Client: The target is an Asp23/Gls24 family envelope stress response protein from Erysipelothrix sp., possibly just one domain of it: MAHEYFRSEASKLGSVHITYSVIEHIARIGIEEIEGFVVVDGSFRKGINATVEKGLTKIDIDIKVKYGFNADRIARQIQDRVVRDVRQMADVVVEKVNVNVLGFHFE

The starting design is an 84-residue minibinder: SQEELREGFDLLLELLRERLEEAGVPVDDEPNIVLDSFEVSEDASGRVRVILHVRRVVGPNTTLYQFNITADEAEAEILRPLIQ

Predicted starting complex, target first:
């Protein structure tokens, strides 16, 4: 699939396009500040995937919730943080963040 | 915080612009510069390093750049929130 580009309008930098891979990285950095889960990365499936669905940016995030944490609360924190961080850092509007809870993570 | 992450990313993009200008690539003219990925890390000596993977697309041709940047002390503090 061809790379999709977004124009960054960061005031100091002019116009540089960024890829969905950069958007995924931004999302990953932001949610690492939230405790209680791990992102699930596979050999052939990334744990965070930014795509276009019907012309709208969508981010899918696969997680396992750590024992003792509330999955619904974690998912909502992730969704809110990703929308804010991607907008603030890259000036990209995310229309949907799906958090897929795959199970529990034991340490 | 969110503000620290934004400041870090802004500096990362500024470093990208500087390296592109040094390479003779105008960033303000054309939407043909793409940041494909970035990495911010701390090396064994405690220095903060930035790796930028960049494409320049001109017609059918693509030029790939990898910029390896060692941050100075002030830059390192601003970039550190971006370390995974």
């Amino acid at each position: 699939m061809a790379h999709e580009y977004f124009r960054s309008e960061a005031s100091k930098l002019g116009s540089v396009h960024i890829t969905y891979s950069v958007i995924e990285h931004i999302a990953r950095i932001g949610i690492e500040e939230i405790e209680g889960f791990v992102v699930v990365d596979g050999s052939f499936r990334k744990g965070i995937n930014a795509t276009v669905e019907k012309g709208l940016t969508k981010i899918d995030i696969d997680i396992k919730v750590k024992y003792g944490f509330n999955a619904d609360r974690i998912a909502r924190q992730i969704q809110d943080r990703v929308v804010r961080d991607v907008r603030q850092m890259a000036d990209v509007v995310v229309e949907k963040v799906n958090v897929n809870v795959l199970g529990f993570h034991f340490e | 915080s969110q503000e620290e992450l934004r400041e870090g990313f802004d500096l990362l993009l500024e470093l990208l612009r500087e390296r592109l200008e040094e390479a003779g690539v105008p960033v303000d003219d054309e939407p043909n510069i793409v940041l494909d990925s970035f990495e911010v890390s701390e090396d064994a000596s405690g220095r903060v390093r930035v790796i930028l993977h960049v494409r320049r697309v001109v017609g059918p041709n693509t030029t790939l750049y990898q910029f390896n940047i060692t941050a100075d002390e002030a830059e390192a503090e601003i970039l550190r929130p971006l370390i995974q």

What does the site look like?

Consultant: The target offers strand residues Leu13 and Val16 to Thr19, with Ser15 in a loop, and a helical surface that includes Tyr5, Val22, His25, Ile26, Ile29, Gln88 and Met89. Every structure and every shift in binding here is computed, with no measurement to confirm it.

Client: Take R6V, in the binder's first helix. What does Arg6 touch?

Consultant: That is unclear, since the starting design has no reliable pose. The variant is predicted to bind more tightly and becomes the parent sequence, the base for further swaps. Val6 rests on target Met89, whose greasy side chain probably prefers a compact, nonpolar partner.

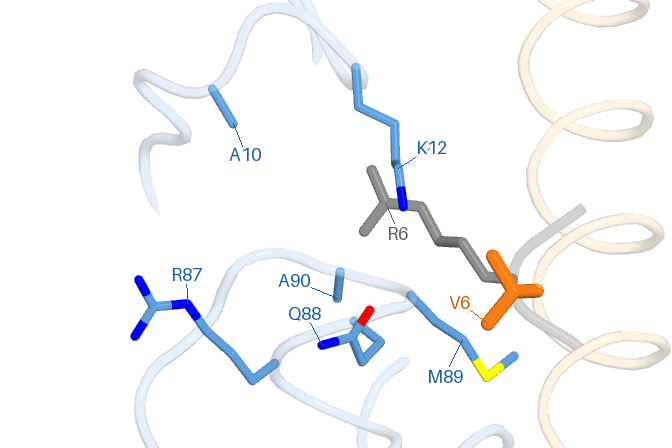
R6V near target Gln88 and Met89, with the old side chain gray, the new one orange and target residues blue. Only one of the repeated predictions is pictured each time, with dashes for its possible hydrogen bonds; the discussion ignores those that don't recur across predictions.

Client: What about I33F? Ile33, in the binder's first strand, packs against target Val16 and shares a backbone hydrogen bond with His17.

Consultant: Predicted binding is about the same, so Ile33 stays. Phenylalanine keeps the backbone bond but loses Val16. Elsewhere, binder Arg17 gains contacts with target Lys12 and Leu13, while binder Asp10 and Pro31 give some up. The changes may cancel.

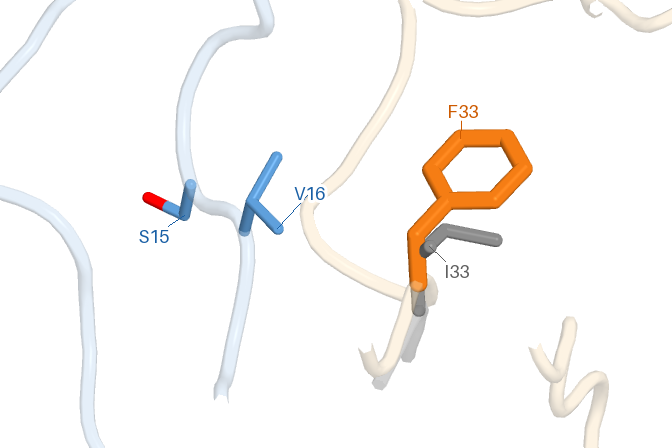
I33F beside target Ser15 and Val16.

Client: And L13E? The binder's Leu13, in the first helix, lies against the target's own Leu13.

Consultant: This variant is predicted to bind far more weakly, and no dependable pose emerges. A charged carboxylate is probably a poor partner for leucine.

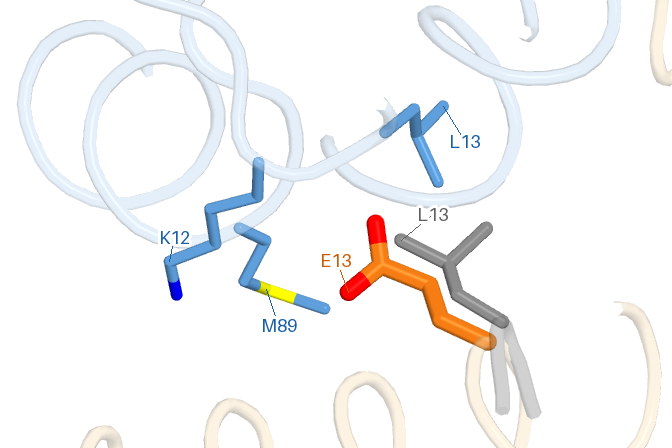
L13E with target Lys12, Leu13 and Met89.

Client: How about D10S+L13R+V34A? Binder Asp10 forms a salt bridge with target Lys12, Leu13 meets the target's leucine, and Val34, on the first strand, touches target Tyr5 and His17.

Consultant: Together they are predicted to bind more weakly, leaving the pose uncertain. Losing a charge pair, charging a nonpolar contact or shrinking a side chain could each contribute, but their effects cannot be separated.

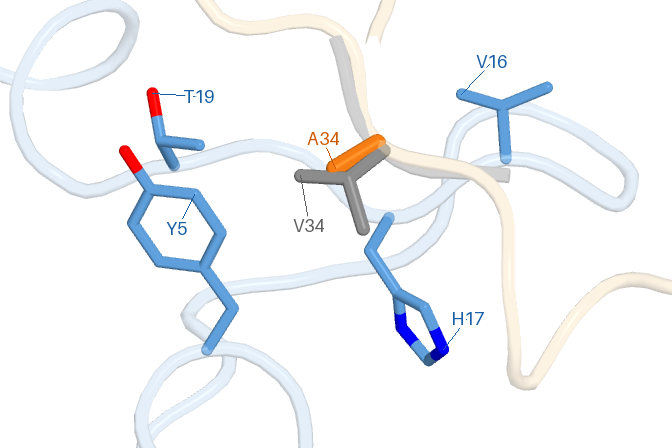
V34A, one of the three swaps, with target Tyr5, Val16, His17 and Thr19.

Client: Now V27I+V34Y+Q66P. Binder Val27, in a loop, grazes target Ser15, Val34 contacts target Tyr5 and His17, and Gln66, in the third strand, has no lasting contact.

Consultant: The trio is predicted to bind more tightly, and all three enter the parent sequence. Ile27 makes a backbone hydrogen bond to target Ser15, and Tyr34 lies against target Phe6 and His17. Pro66 makes no steady contact, and binder Pro31 lets go of target Arg7. A ring among other rings is plausibly helpful, though no single swap can take the credit.

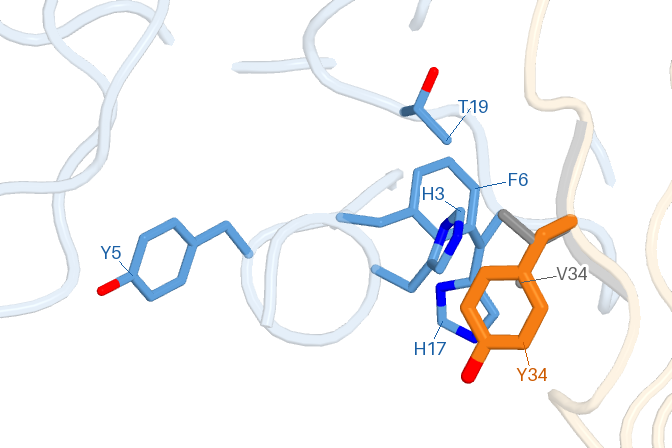
V34Y among target His3, Tyr5, Phe6, His17 and Thr19.

Client: What does Q2F do? Gln2, early in the binder's first helix, hydrogen-bonds to target Asp85 and Gln88.

Consultant: It is predicted to bind more weakly. Phe2 leans on target Arg84, Asp85 and Gln88, and binder Val6 also reaches Gln88. On such a polar patch, added packing apparently fails to repay the lost hydrogen bonds.

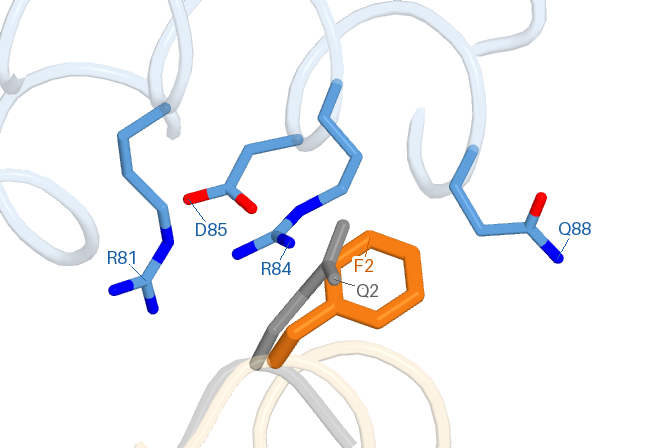
Q2F with target Arg81, Arg84, Asp85 and Gln88.

Client: Then F38Q. Phe38, in the binder's first strand, sits against target Val22, His25 and Ile29, with a backbone hydrogen bond to His25.

Consultant: The prediction is much weaker binding, without a trustworthy pose. That face of the target helix is largely nonpolar, and a flexible amide probably cannot cover it as a broad ring does.

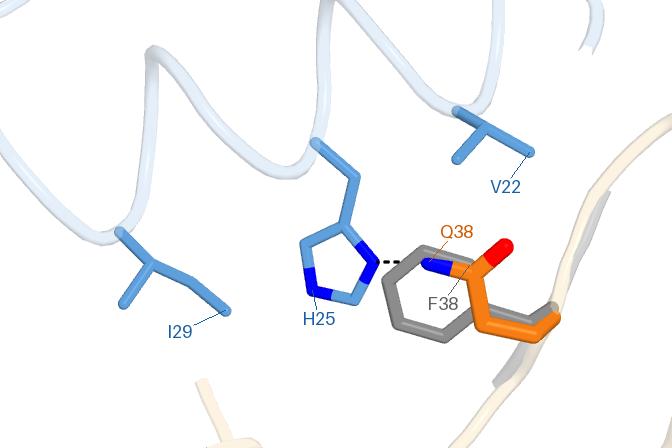
F38Q facing target Val22, His25 and Ile29.

Client: And Y34R, where the binder's tyrosine touches target Phe6 and His17?

Consultant: With arginine, the design is predicted to bind more weakly. Arg34 only skims His17, and binder Pro31 stops packing there too. The long, charged chain seems to fit these rings less well.

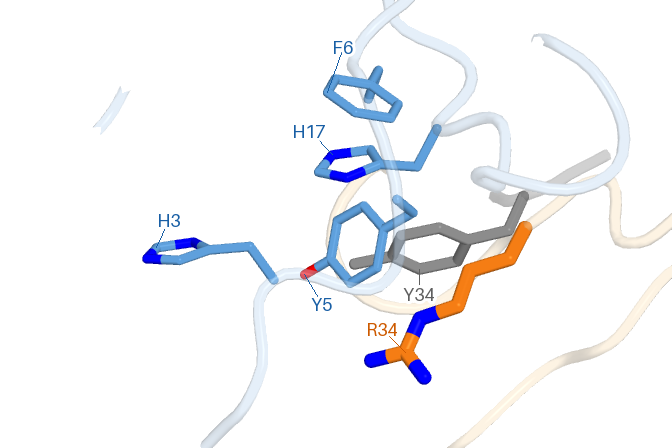
Y34R near target His3, Tyr5, Phe6 and His17.

Client: What of P31F? Pro31, in a binder loop, rests on target His17 and hydrogen-bonds to it through the backbone.

Consultant: There is no real change in predicted binding, and Pro31 remains. Phe31 preserves both interactions and adds target Gly14 and Ser15. Those small residues may offer a ring little to grip.

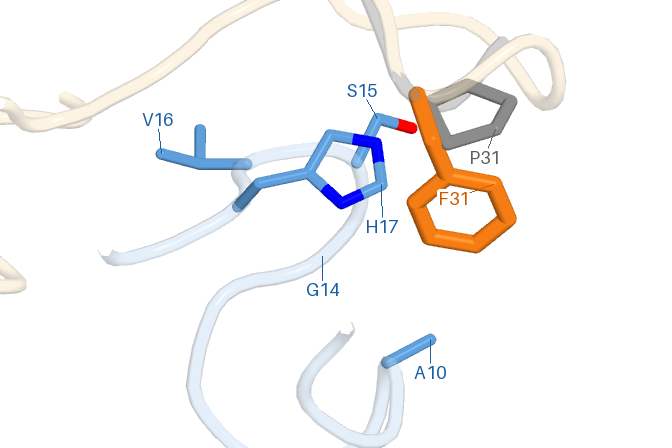
P31F alongside target Gly14, Ser15 and His17.

Client: How does R17E fare? Arg17, in the binder's first helix, just brushes target Lys12.

Consultant: It is predicted to bind more tightly, so Glu17 joins the parent sequence. The glutamate makes only glancing contact with target Leu13, which explains little. Replacing a positive charge near Lys12 with a negative one may help, though no salt bridge appears.

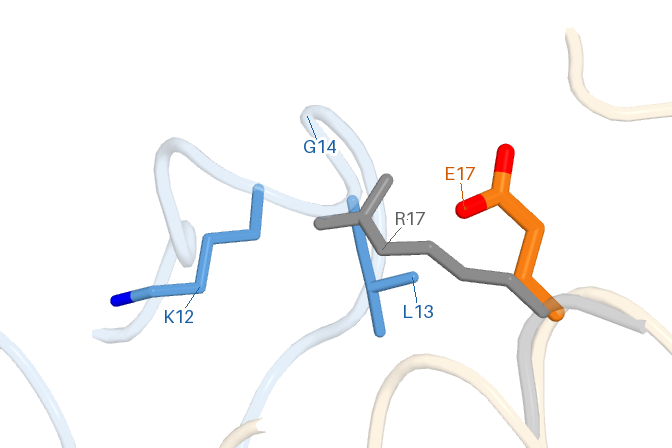
R17E near target Lys12, Leu13 and Gly14.

Client: Consider L13Y+Y34E+F38V. In the parent sequence, Leu13 meets target Leu13, Tyr34 now touches target His17 and Thr19, and Phe38 covers target Val22, His25 and Ile29.

Consultant: This combination is predicted to bind far more weakly and has no convincing pose. One contact residue grows, one becomes charged and one shrinks, so any of them could be responsible.

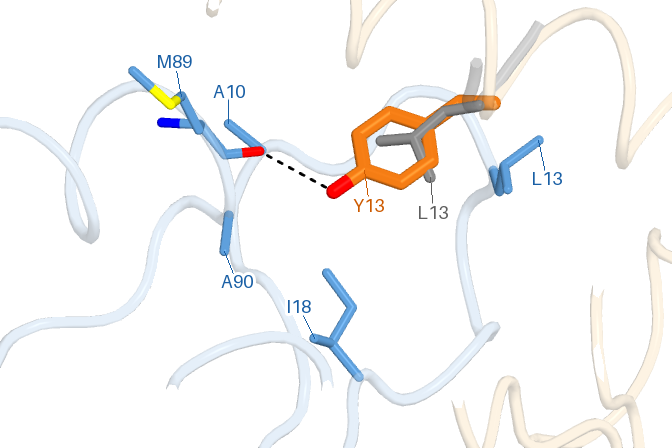
L13Y, one of the three swaps, with target Leu13, Ile18 and Met89.

Client: What about R55N? Arg55, in the binder's second strand, only lightly touches target Thr19.

Consultant: Much weaker binding is predicted. Asn55 has no persistent target contact, while binder Tyr34 picks up target Tyr5. These small changes do not account for so large a drop.

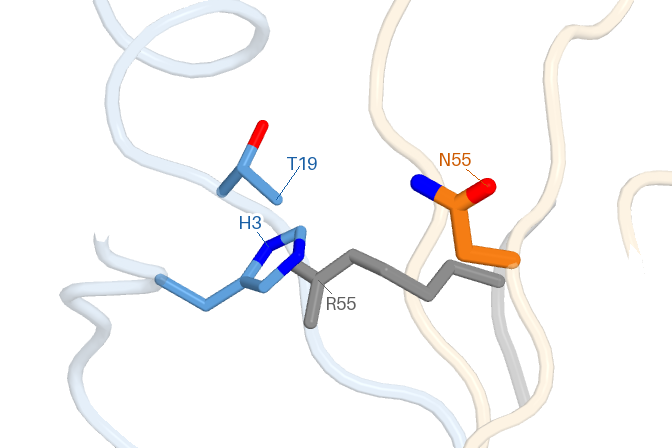
R55N with target His3 and Thr19.

Client: And L35R? Leu35, in the binder's first strand, makes backbone hydrogen bonds with target His17 and Thr19 and packs against Val22.

Consultant: The variant is predicted to bind far more weakly, and its placement becomes unreliable. Arginine has the same backbone groups, so the likely trouble is a bulky charge forced against Val22, upsetting the strand pairing.

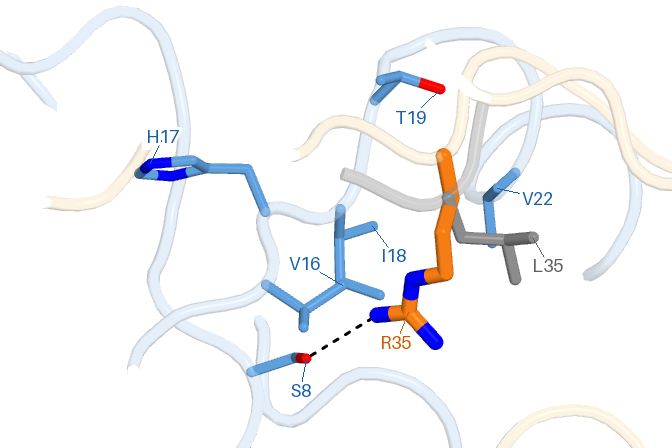
L35R with target Val16, His17, Ile18, Thr19 and Val22.

Client: What happens with Y34E alone, starting from the binder's tyrosine against target His17 and Thr19?

Consultant: By itself it is predicted to bind much more weakly, so it could suffice to explain the triple swap that contained it. Glu34 still touches both residues and adds target His3. Since arginine also loses ground here, an uncharged side chain probably matters more than simply making contact.

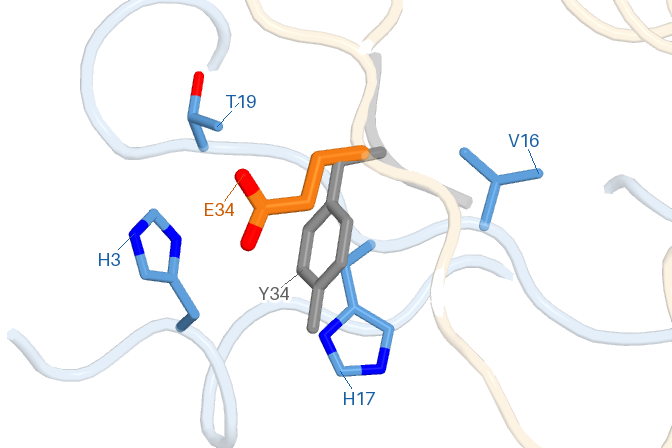
Y34E with target His3, Val16, His17 and Thr19.

Client: Take I33G, at the binder isoleucine that packs against target Val16 and pairs with the His17 backbone.

Consultant: Binding is predicted to be far weaker. Gly33 hardly reaches His17 and loses the backbone bond, though binder Glu17 now touches target Val16. Phenylalanine also loses Val16 yet is tolerated, so the likelier cause is glycine's flexibility loosening the strand.

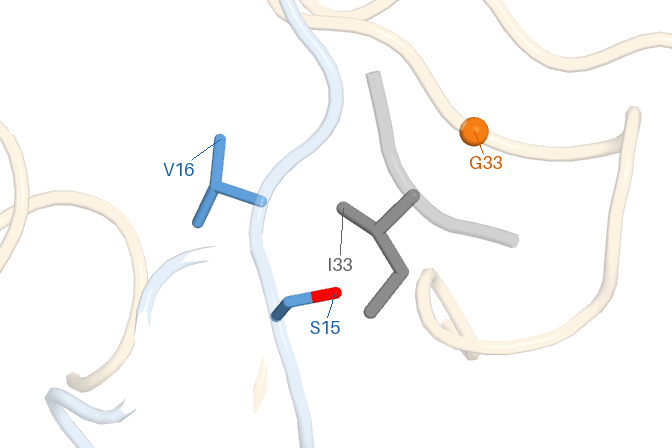
I33G next to target Ser15 and Val16.

Client: And V6R, which restores the binder's original arginine where valine rests on target Met89?

Consultant: The reversal is predicted to bind much more weakly. Arg6 contacts target Gln88 as well as Met89, but its charge probably sits badly beside the methionine, consistent with the earlier R6V result.

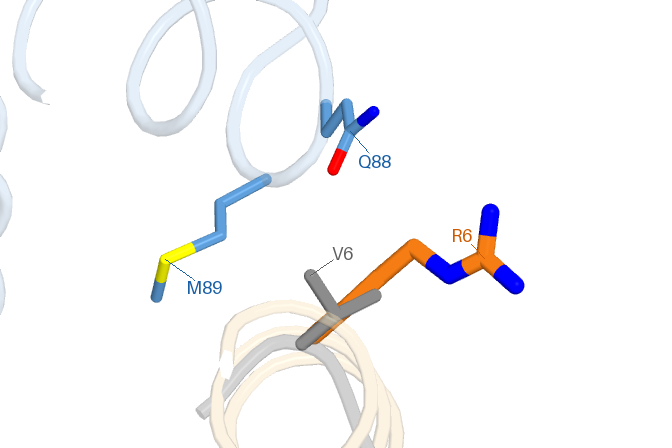
V6R against target Gln88 and Met89.

Client: How about V58D? Val58, in the binder's second strand, has no regular contact with the target.

Consultant: This one is predicted to bind more tightly and is kept. Asp58 has no steady contact either, so the interface offers no explanation. An effect on the binder's own fold or charge is only a guess.

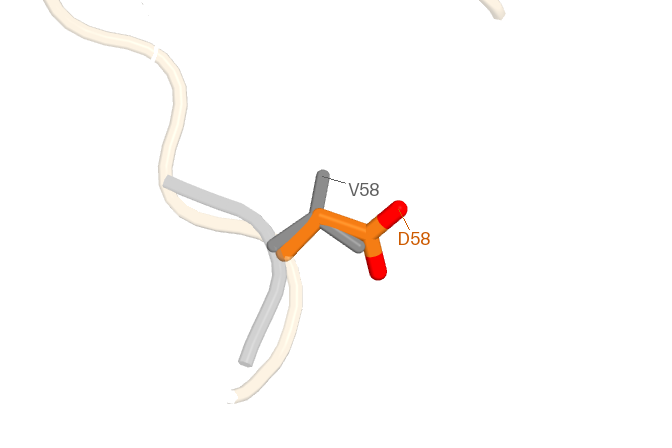
V58D, with no target residue close enough to be drawn.

Client: Which design comes out best overall?

Consultant: The one carrying R6V+R17E+V27I+V34Y+V58D+Q66P. It is predicted to bind far more tightly than the start, and its modelled interface is confident. Its sequence is: SQEELVEGFDLLLELLEERLEEAGVPIDDEPNIYLDSFEVSEDASGRVRVILHVRRVDGPNTTLYPFNITADEAEAEILRPLIQ

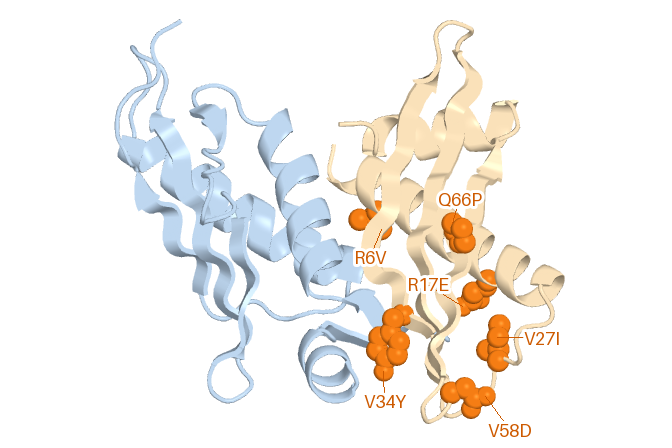
The final complex, with the target pale blue, the binder pale orange and side chains that differ from the start as orange spheres.

Client: So what does this target want from a binder?

Consultant: The predictions favor a paired strand flanked by nonpolar packing. Binder Ile33 and Leu35 bond through their backbones to the target's His17 to Thr19 stretch. Position 33 accepts isoleucine or phenylalanine, while Leu35 fits against target Ile18 and Val22. Between them, uncharged Tyr34 meets target Tyr5 and His17 in the final model, and aromatic Phe38 covers target Val22, His25 and Ile29.

On the binder's helix, they favor compact Val6 against target Met89 and Leu13 against the target's leucine. Binder Leu5, Phe9 and Leu16 extend that greasy face, though no swap tests them. Around the edges, they prefer polar Gln2, Glu17 and, for unclear reasons, Arg55 and Asp58. The things to avoid are the charges tried at binder positions 6, 13, 34 and 35, glycine at 33, glutamine at 38, and trading Gln2's hydrogen bonds for bulk.